The target is a bacterial phosphoesterase.

Target sequence: MKIGIISDSHENMPAIAVAVKIFNNEKVKRVFHAGDIISPITHTEFKKLKCPLTAVFGNNDGEREYLKEKFKGLAEFYDFYSGECGGRRIFMVHVPDFVEEIAGRGNYDIVIYGHTHITDIRKSGATLIINPGECGSWLLGKKSVVILETKDLSYKLIDL

Starting minibinder: QMSKERTERRVELAFRFVLAFLRKGDNATADDYAFFDILFSILDDEERERVSRMKRRYLEENR

In silico complex, binder last:
Amino acid sequence: MKIGIISDSHENMPAIAVAVKIFNNEKVKRVFHAGDIISPITHTEFKKLKCPLTAVFGNNDGEREYLKEKFKGLAEFYDFYSGECGGRRIFMVHVPDFVEEIAGRGNYDIVIYGHTHITDIRKSGATLIINPGECGSWLLGKKSVVILETKDLSYKLIDL
Amino acid sequence: QMSKERTERRVELAFRFVLAFLRKGDNATADDYAFFDILFSILDDEERERVSRMKRRYLEENR
Repeated sequence: MKIGIISDSHENMPAIAVAVKIFNNEKVKRVFHAGDIISPITHTEFKKLKCPLTAVFGNNDGEREYLKEKFKGLAEFYDFYSGECGGRRIFMVHVPDFVEEIAGRGNYDIVIYGHTHITDIRKSGATLIINPGECGSWLLGKKSVVILETKDLSYKLIDL
Repeated sequence: QMSKERTERRVELAFRFVLAFLRKGDNATADDYAFFDILFSILDDEERERVSRMKRRYLEENR
């Protein structure tokens, strides 16, 4: 099963539009968003996804109840995500504070985080840690997303 | 001082996860419970005690 991984999309509508097209063309079955969606206006682009969106709240997600309401039917929002997708156990959280320690326990196949705006793809034992980098910050310039195959944990980092 | 600030941040974040779990009530899943075993295992003794006190206070205030 292919999944999409995106984070820190903020209000960069053109970058979000590119990311959504990539995910749809790759025929991903689910998209994981590691937080900082920020504005309900981004629903205009995210609604074009052909699959469900699973999101965690980021530091800058200030109007959380409005985000939940606006994205109803498209996205499920969590303070943290712990669950299964494509036969893989996935943990997702926005901030890095516990990522190393959680990954080191070996209870998850994939640990996803955001916040730093810096790509980070590495192994901790059998656990794959992924920060897809930022999708949408204008300040850093570089934008990326990840496509991951759950069967073998192979991945592509795609520049936007 | 960085150690104290790190401890305060970790306690605060861990308690936010505890609140998210408590608010699920009967909707909490096996994955949620498994995560909390992991979370409490990675906290140190001071962090764990502080989070536990905050949890008890929340439950008493929201009986």

Nothing here is measured in the lab: all structures and binding effects are computed predictions.

## Arg10Lys and Phe17Ile

Put simply, Arg10Lys and Phe17Ile are predicted to make the binder stick far less tightly. In the starting design, Arg10 forms a salt bridge with target Glu101, and Phe17 rests against target Phe80, Val93 and Phe98. The variant has no reliable pose, so neither substitution can be singled out. The starting design remains the incumbent, our best so far.

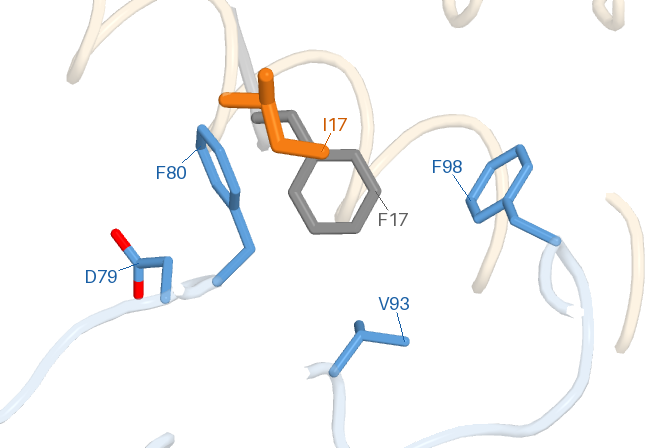
Phe17Ile near target Phe80, Val93 and Phe98, with the old side chain gray, the new one orange and target residues blue. Throughout, dashed lines are the polar contacts of just the one model drawn; the text follows the consensus of the predictions, so the two can differ.

## Phe17Tyr and Ser41Asp

The Phe17Tyr and Ser41Asp substitutions boost predicted affinity, and both carry forward. Tyr17 keeps the old ring's contacts and adds target Asp79, while binder Ala14 now meets target Phe98. Asp41 replaces serine's hydrogen bond to target Arg105 with a salt bridge. The charge pairing, the broader packing or both may explain the gain.

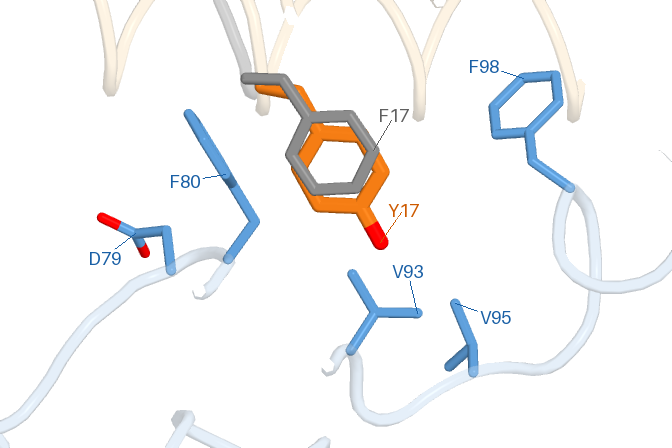
Phe17Tyr beside target Asp79, Phe80, Val93 and Phe98.

## Leu13Ile and Ile38Leu

Versus the incumbent, the Leu13Ile and Ile38Leu variant is the stronger predicted binder, and it takes over. Position 13 still touches target Val95, Asp97 and Phe98. Position 38 keeps target Arg105 but trades Asn107 and Tyr108 for Ile102, which binder Ile42 also reaches. Binder Tyr17 loses target Phe98. These swaps change shape at constant size, so a better hydrophobic fit is plausible.

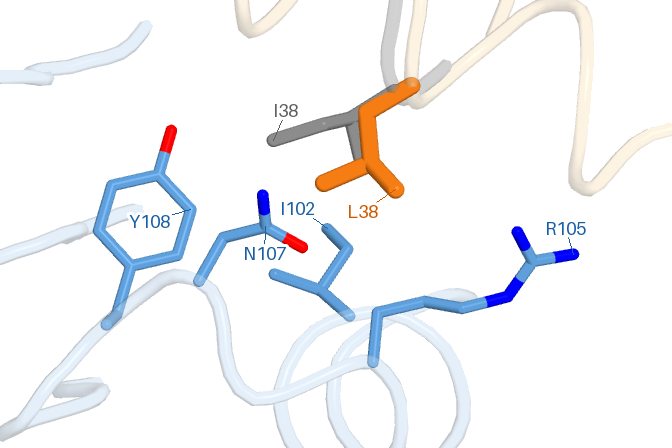
Ile38Leu among target Ile102, Arg105, Asn107 and Tyr108.

## Lys24Tyr and Leu39Asn

Carrying Lys24Tyr and Leu39Asn, the binder falls far short of the incumbent in predicted binding. Lys24 only grazes target Tyr78, whereas Leu39 lies against target Phe98. A polar amide may suit that ring poorly, but the variant cannot be placed confidently enough to check.

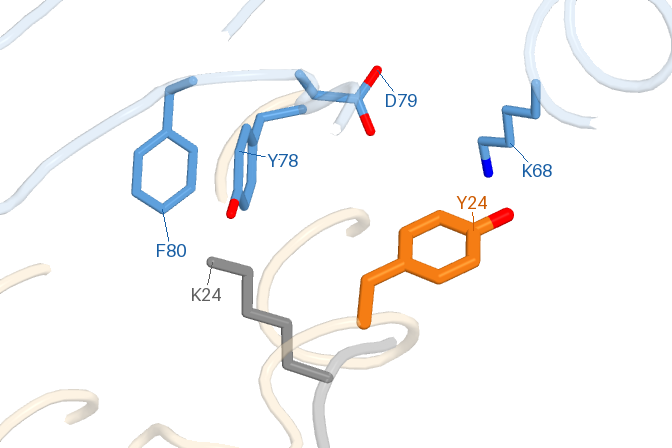
Lys24Tyr laid onto the earlier design's pose, near target Lys68, Tyr78, Asp79 and Phe80.

## Phe36Met and Glu49Arg

Together, Phe36Met and Glu49Arg are expected to make the binder stick more tightly, and both join the incumbent. Phe36 has no lasting target contact by this stage, while Met36 settles against target Phe80, perhaps because a flexible chain reaches it more easily. Position 49 makes no steady contact before or after, though an indirect contribution remains possible.

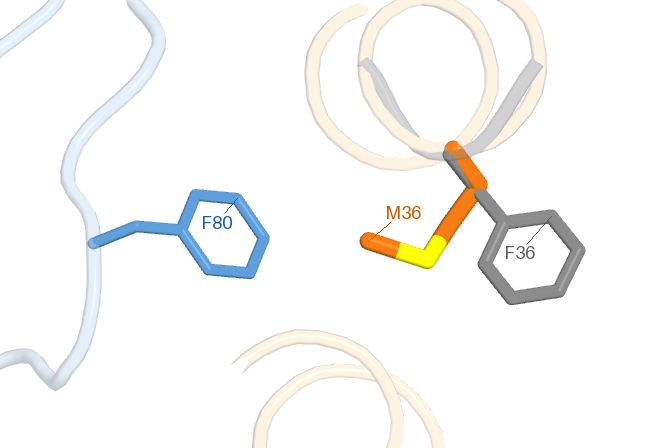
Phe36Met next to target Phe80.

## Tyr17Val and Phe35Met

The Tyr17Val and Phe35Met substitutions severely compromise predicted affinity. Position 17 trades target Val93 for Asp79, and position 35 loses target Phe91 and Ile102, though both still touch Phe80. The whole binder shifts. Removing these aromatic rings probably leaves too little bulk to seat it on the hydrophobic surface.

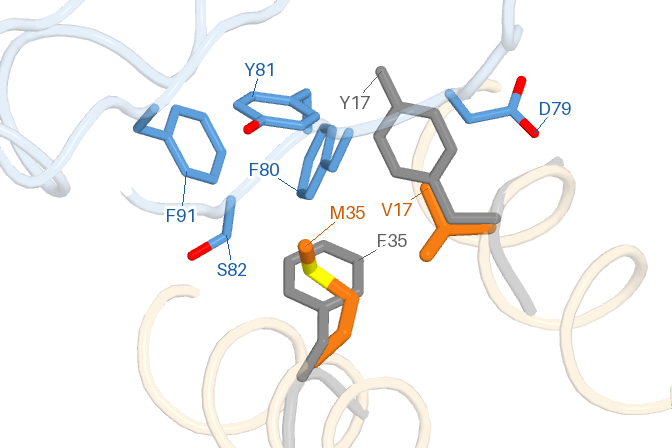
Phe35Met and Tyr17Val near target Asp79, Phe80 and Phe91, with the old binder laid onto the new pose.

## Arg10Lys and Asp31Glu

Against the incumbent, the Arg10Lys and Asp31Glu variant is predicted to be much weaker. Lys10 preserves the contacts with target Phe98 and Glu101. Glu31 still touches target Ser82 but loses its backbone hydrogen bond there, its packing against Gly83 and its salt bridge to Arg89. The longer side chain may fit badly, although Arg10Lys could share the blame.

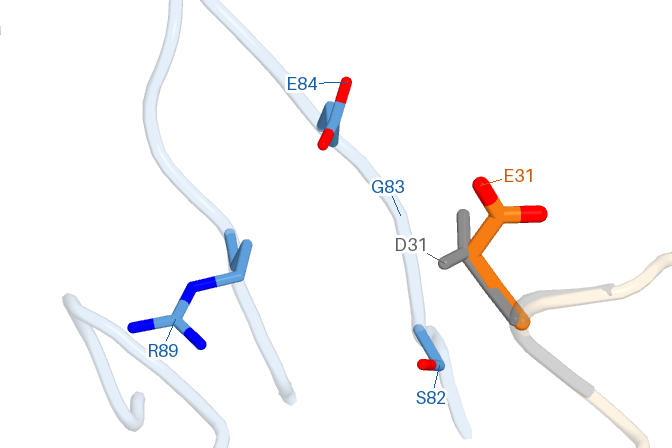
Asp31Glu beside target Ser82, Gly83, Glu84 and Arg89.

## Asp32Glu and Asp37Gly

Here the binder carries Asp32Glu and Asp37Gly, and it roughly matches the incumbent in computed binding. Either acid at position 32 leans on target Phe80, and position 37 has no steady partner either way. With little changing at the interface, the incumbent stays.

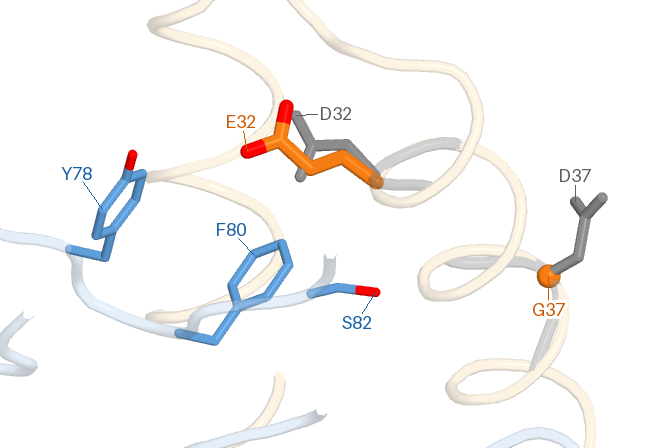
Asp32Glu and Asp37Gly with target Tyr78, Phe80 and Ser82.

## Asp31Asn and Phe40Trp

In short, Asp31Asn and Phe40Trp leave the predicted grip about as before, and neither is kept. Asn31 gives up the salt bridge to target Arg89 but retains its backbone hydrogen bond to Ser82 and its packing against Ser82 and Gly83. That suggests the salt bridge is dispensable. Neither ring at position 40 engages the target consistently.

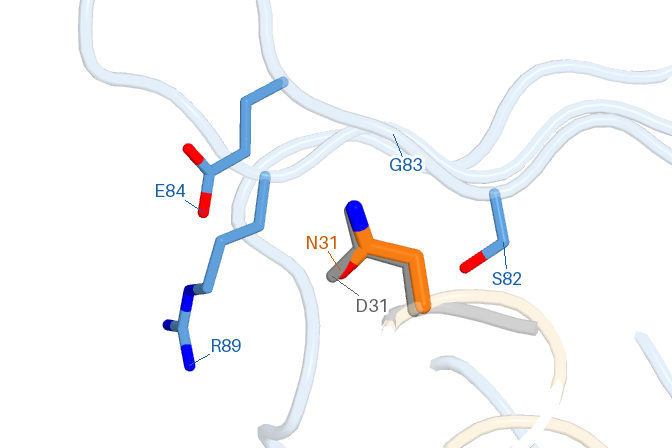
Asp31Asn beside target Ser82, Gly83 and Arg89.

## Arg10Phe and Ile42Tyr

The Arg10Phe and Ile42Tyr substitutions sharply reduce modelled affinity. Phe10 still meets target Phe98 but cannot form a salt bridge with Glu101, and the bulkier Tyr42 loses target Ile102. Binder Arg9 also lets go of target Asp97. Binder Arg16 picks up that acid, apparently without making up for the losses.

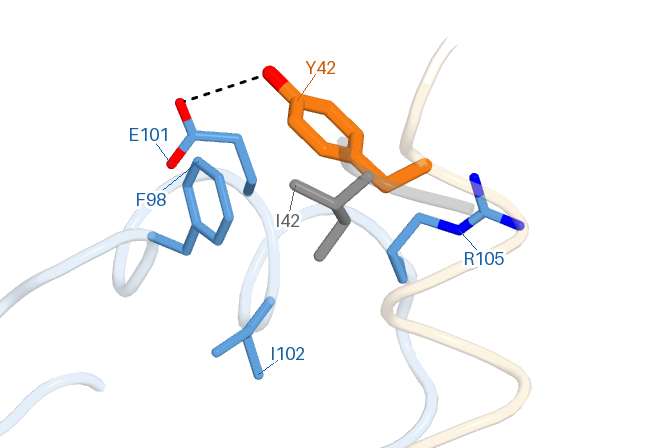
Ile42Tyr among target Phe98, Glu101, Ile102 and Arg105.

## Arg9Lys and Ala14Met

Compared with the incumbent, the Arg9Lys and Ala14Met variant is expected to be far weaker. Lys9 keeps the salt bridge to target Asp97 but loses arginine's packing there. Met14 touches target Phe98, as alanine does. Farther away, binder Asp31 loses its hold on target Gly83 and its backbone bond to Ser82, suggesting that the binder sits less well.

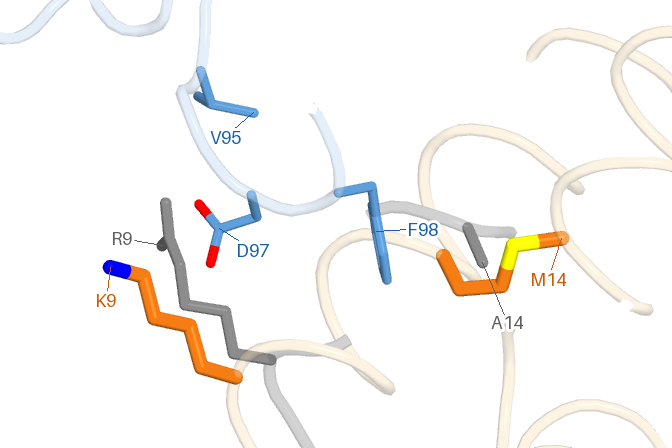
Arg9Lys and Ala14Met near target Val95, Asp97 and Phe98.

## Ile13Asp and Lys24Ser

With Ile13Asp and Lys24Ser, the binder underperforms the incumbent in predicted binding. Ile13 nestles against target Val95, Asp97 and Phe98, whereas Asp13 loses that packing and brings a negative charge close to Asp97. This seems a likelier cause than losing Lys24's faint touch on target Tyr78.

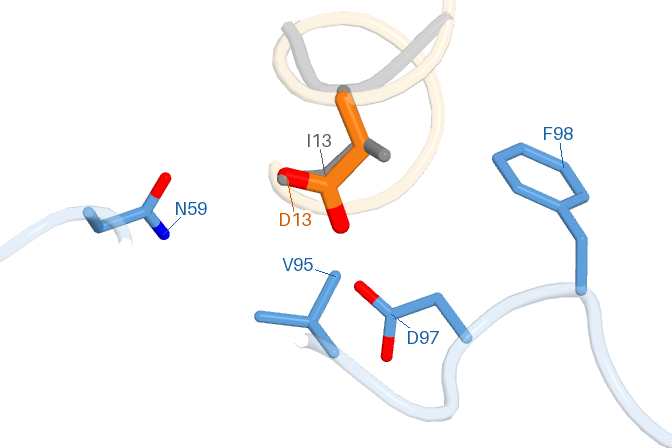
Ile13Asp near target Val95, Asp97 and Phe98.

## Arg9Ile and Phe35Ile

Put simply, Arg9Ile and Phe35Ile make the modelled binder stick much less tightly. Ile9 loses the salt bridge and merely brushes target Asp97. Ile35 keeps target Phe80 and Phe91 but exchanges Ile102 for Tyr108, and binder Asp31 loses its backbone bond to target Ser82. The missing charge and missing ring could each contribute.

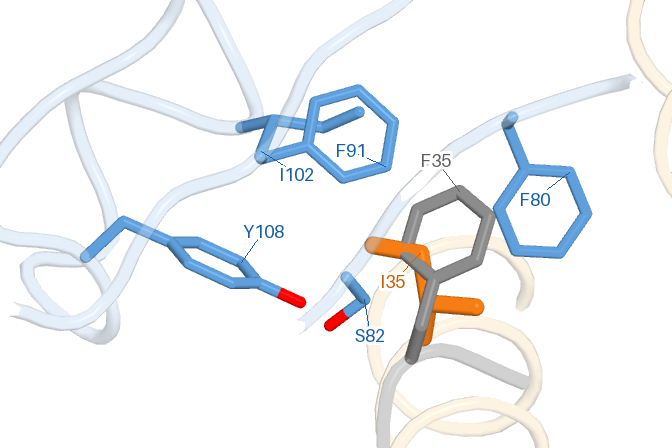
Phe35Ile among target Phe80, Phe91, Ile102 and Tyr108.

## Lys4Pro and Asp31Pro

The Lys4Pro and Asp31Pro substitutions largely spare predicted affinity, and the incumbent stays. Position 4 has no steady target contact in either form. Pro31 loses the salt bridge to target Arg89 but keeps the backbone hydrogen bond and packing around Ser82 and Gly83. Proline often disrupts helices, yet seems tolerated here, where local fit appears to matter more than charge.

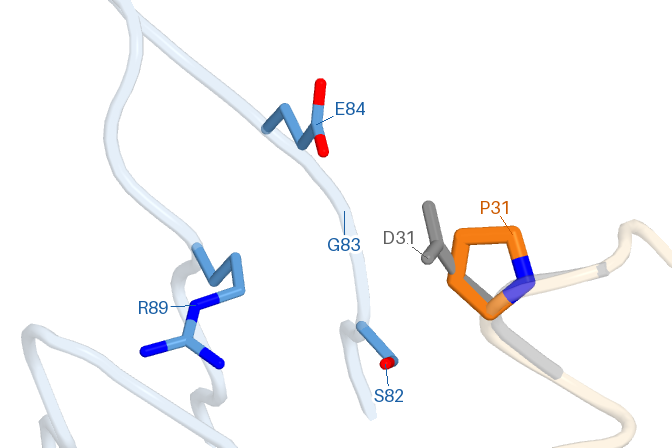
Asp31Pro beside target Ser82, Gly83 and Arg89.

## Leu38Trp and Leu39Thr

Versus the incumbent, the Leu38Trp and Leu39Thr variant is by far the weaker predicted binder. Leu38 normally rests on target Arg105, and Leu39 on target Phe98. Tryptophan may be too bulky, or threonine too small and polar, but without a dependable pose these remain guesses.

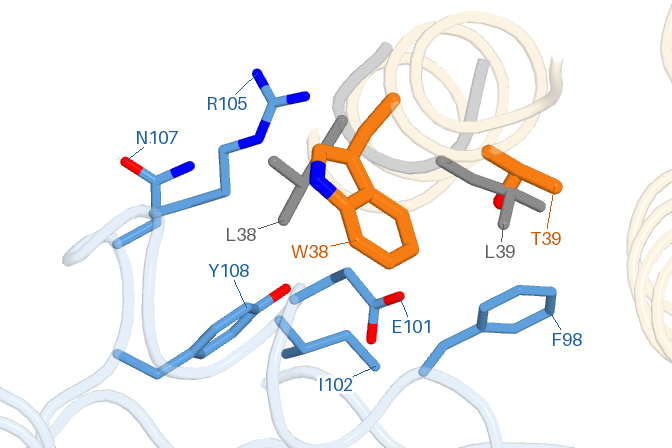
Leu38Trp and Leu39Thr with target Phe98, Ile102 and Arg105.

## Arg10Gln and Arg16Asn

This binder carries Arg10Gln and Arg16Asn, and it trails the incumbent in computed binding. Gln10 keeps target Phe98 but swaps the Glu101 salt bridge for a hydrogen bond to Asp97. Binder Leu39 also loses target Phe98. Asn16 removes a positive charge near target Arg64, but any relief seems outweighed by the losses.

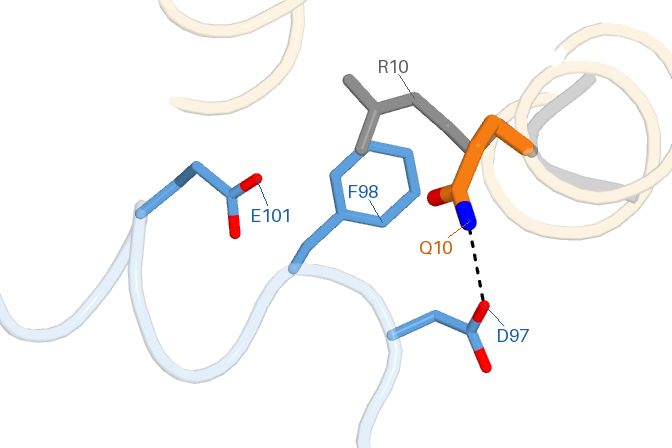
Arg10Gln near target Asp97, Phe98 and Glu101.

## Arg9Gln and Tyr17Arg

Together, Arg9Gln and Tyr17Arg are predicted to loosen binding greatly. Neutral Gln9 no longer holds target Asp97, and Arg17 keeps target Phe80 but loses Val93. The variant both removes a salt bridge and puts a charge against a hydrophobic patch, and either could be costly.

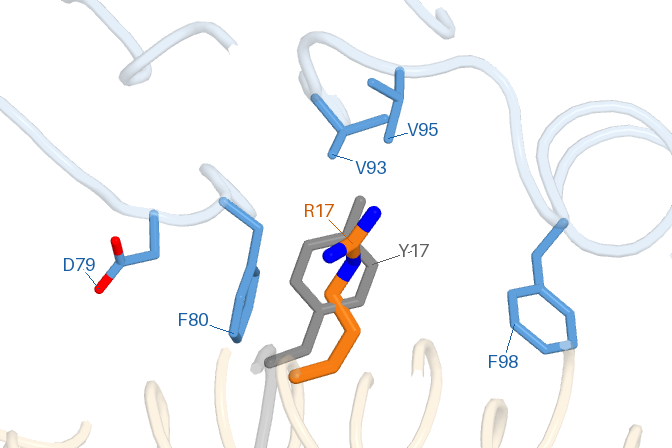
Tyr17Arg near target Asp79, Phe80 and Val93.

## Arg9Lys and Phe35Leu

The Arg9Lys and Phe35Leu substitutions heavily compromise predicted affinity. Lys9 retains both packing and salt bridge with target Asp97. Leu35 keeps target Phe80 and Phe91 but misses Ile102, while binder Asp31 loses target Gly83 and its backbone bond to Ser82. Leucine may underfill the site, though these modest changes do not fully explain so large a drop.

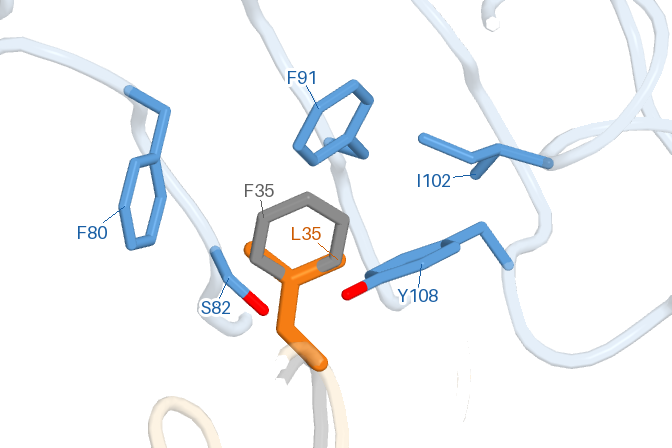
Phe35Leu among target Phe80, Phe91 and Ile102.

## What the target wants

The best design overall carries Leu13Ile, Phe17Tyr, Phe36Met, Ile38Leu, Ser41Asp and Glu49Arg, and is predicted to bind far better than the start.

Final sequence: QMSKERTERRVEIAFRYVLAFLRKGDNATADDYAFMDLLFDILDDEERRRVSRMKRRYLEENR

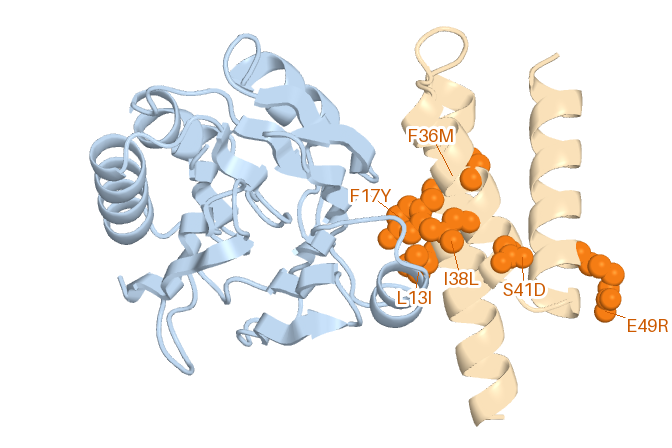
The final complex, with the target pale blue, the binder pale orange and side chains that differ from the start as orange spheres.

Every variant pairs substitutions, so lessons about single positions are inferences. The predictions favor a hydrophobic center, with aromatic rings at binder positions 17 and 35 covering target Phe80, Phe91, Val93 and Ile102. Around them, they favor medium-sized nonpolar side chains: Ile13, Leu39 and Ile42 on target Phe98, Met36 on target Phe80, and Leu38 against target Arg105, along with a small Ala14.

They also favor complementary charges, with binder Arg9, Arg10 and Asp41 facing target Asp97, Glu101 and Arg105, respectively. Binder position 31 accepts aspartate, asparagine or proline, all of which preserve the fit against target Ser82 and Gly83.

The predictions argue against nonaromatic residues at binder positions 17 and 35, an acid at 13, polar residues at 39, large rings at 38 and 42, and glutamate at 31. Even lysine in place of arginine at 9 or 10 appears only in variants predicted to bind far more weakly.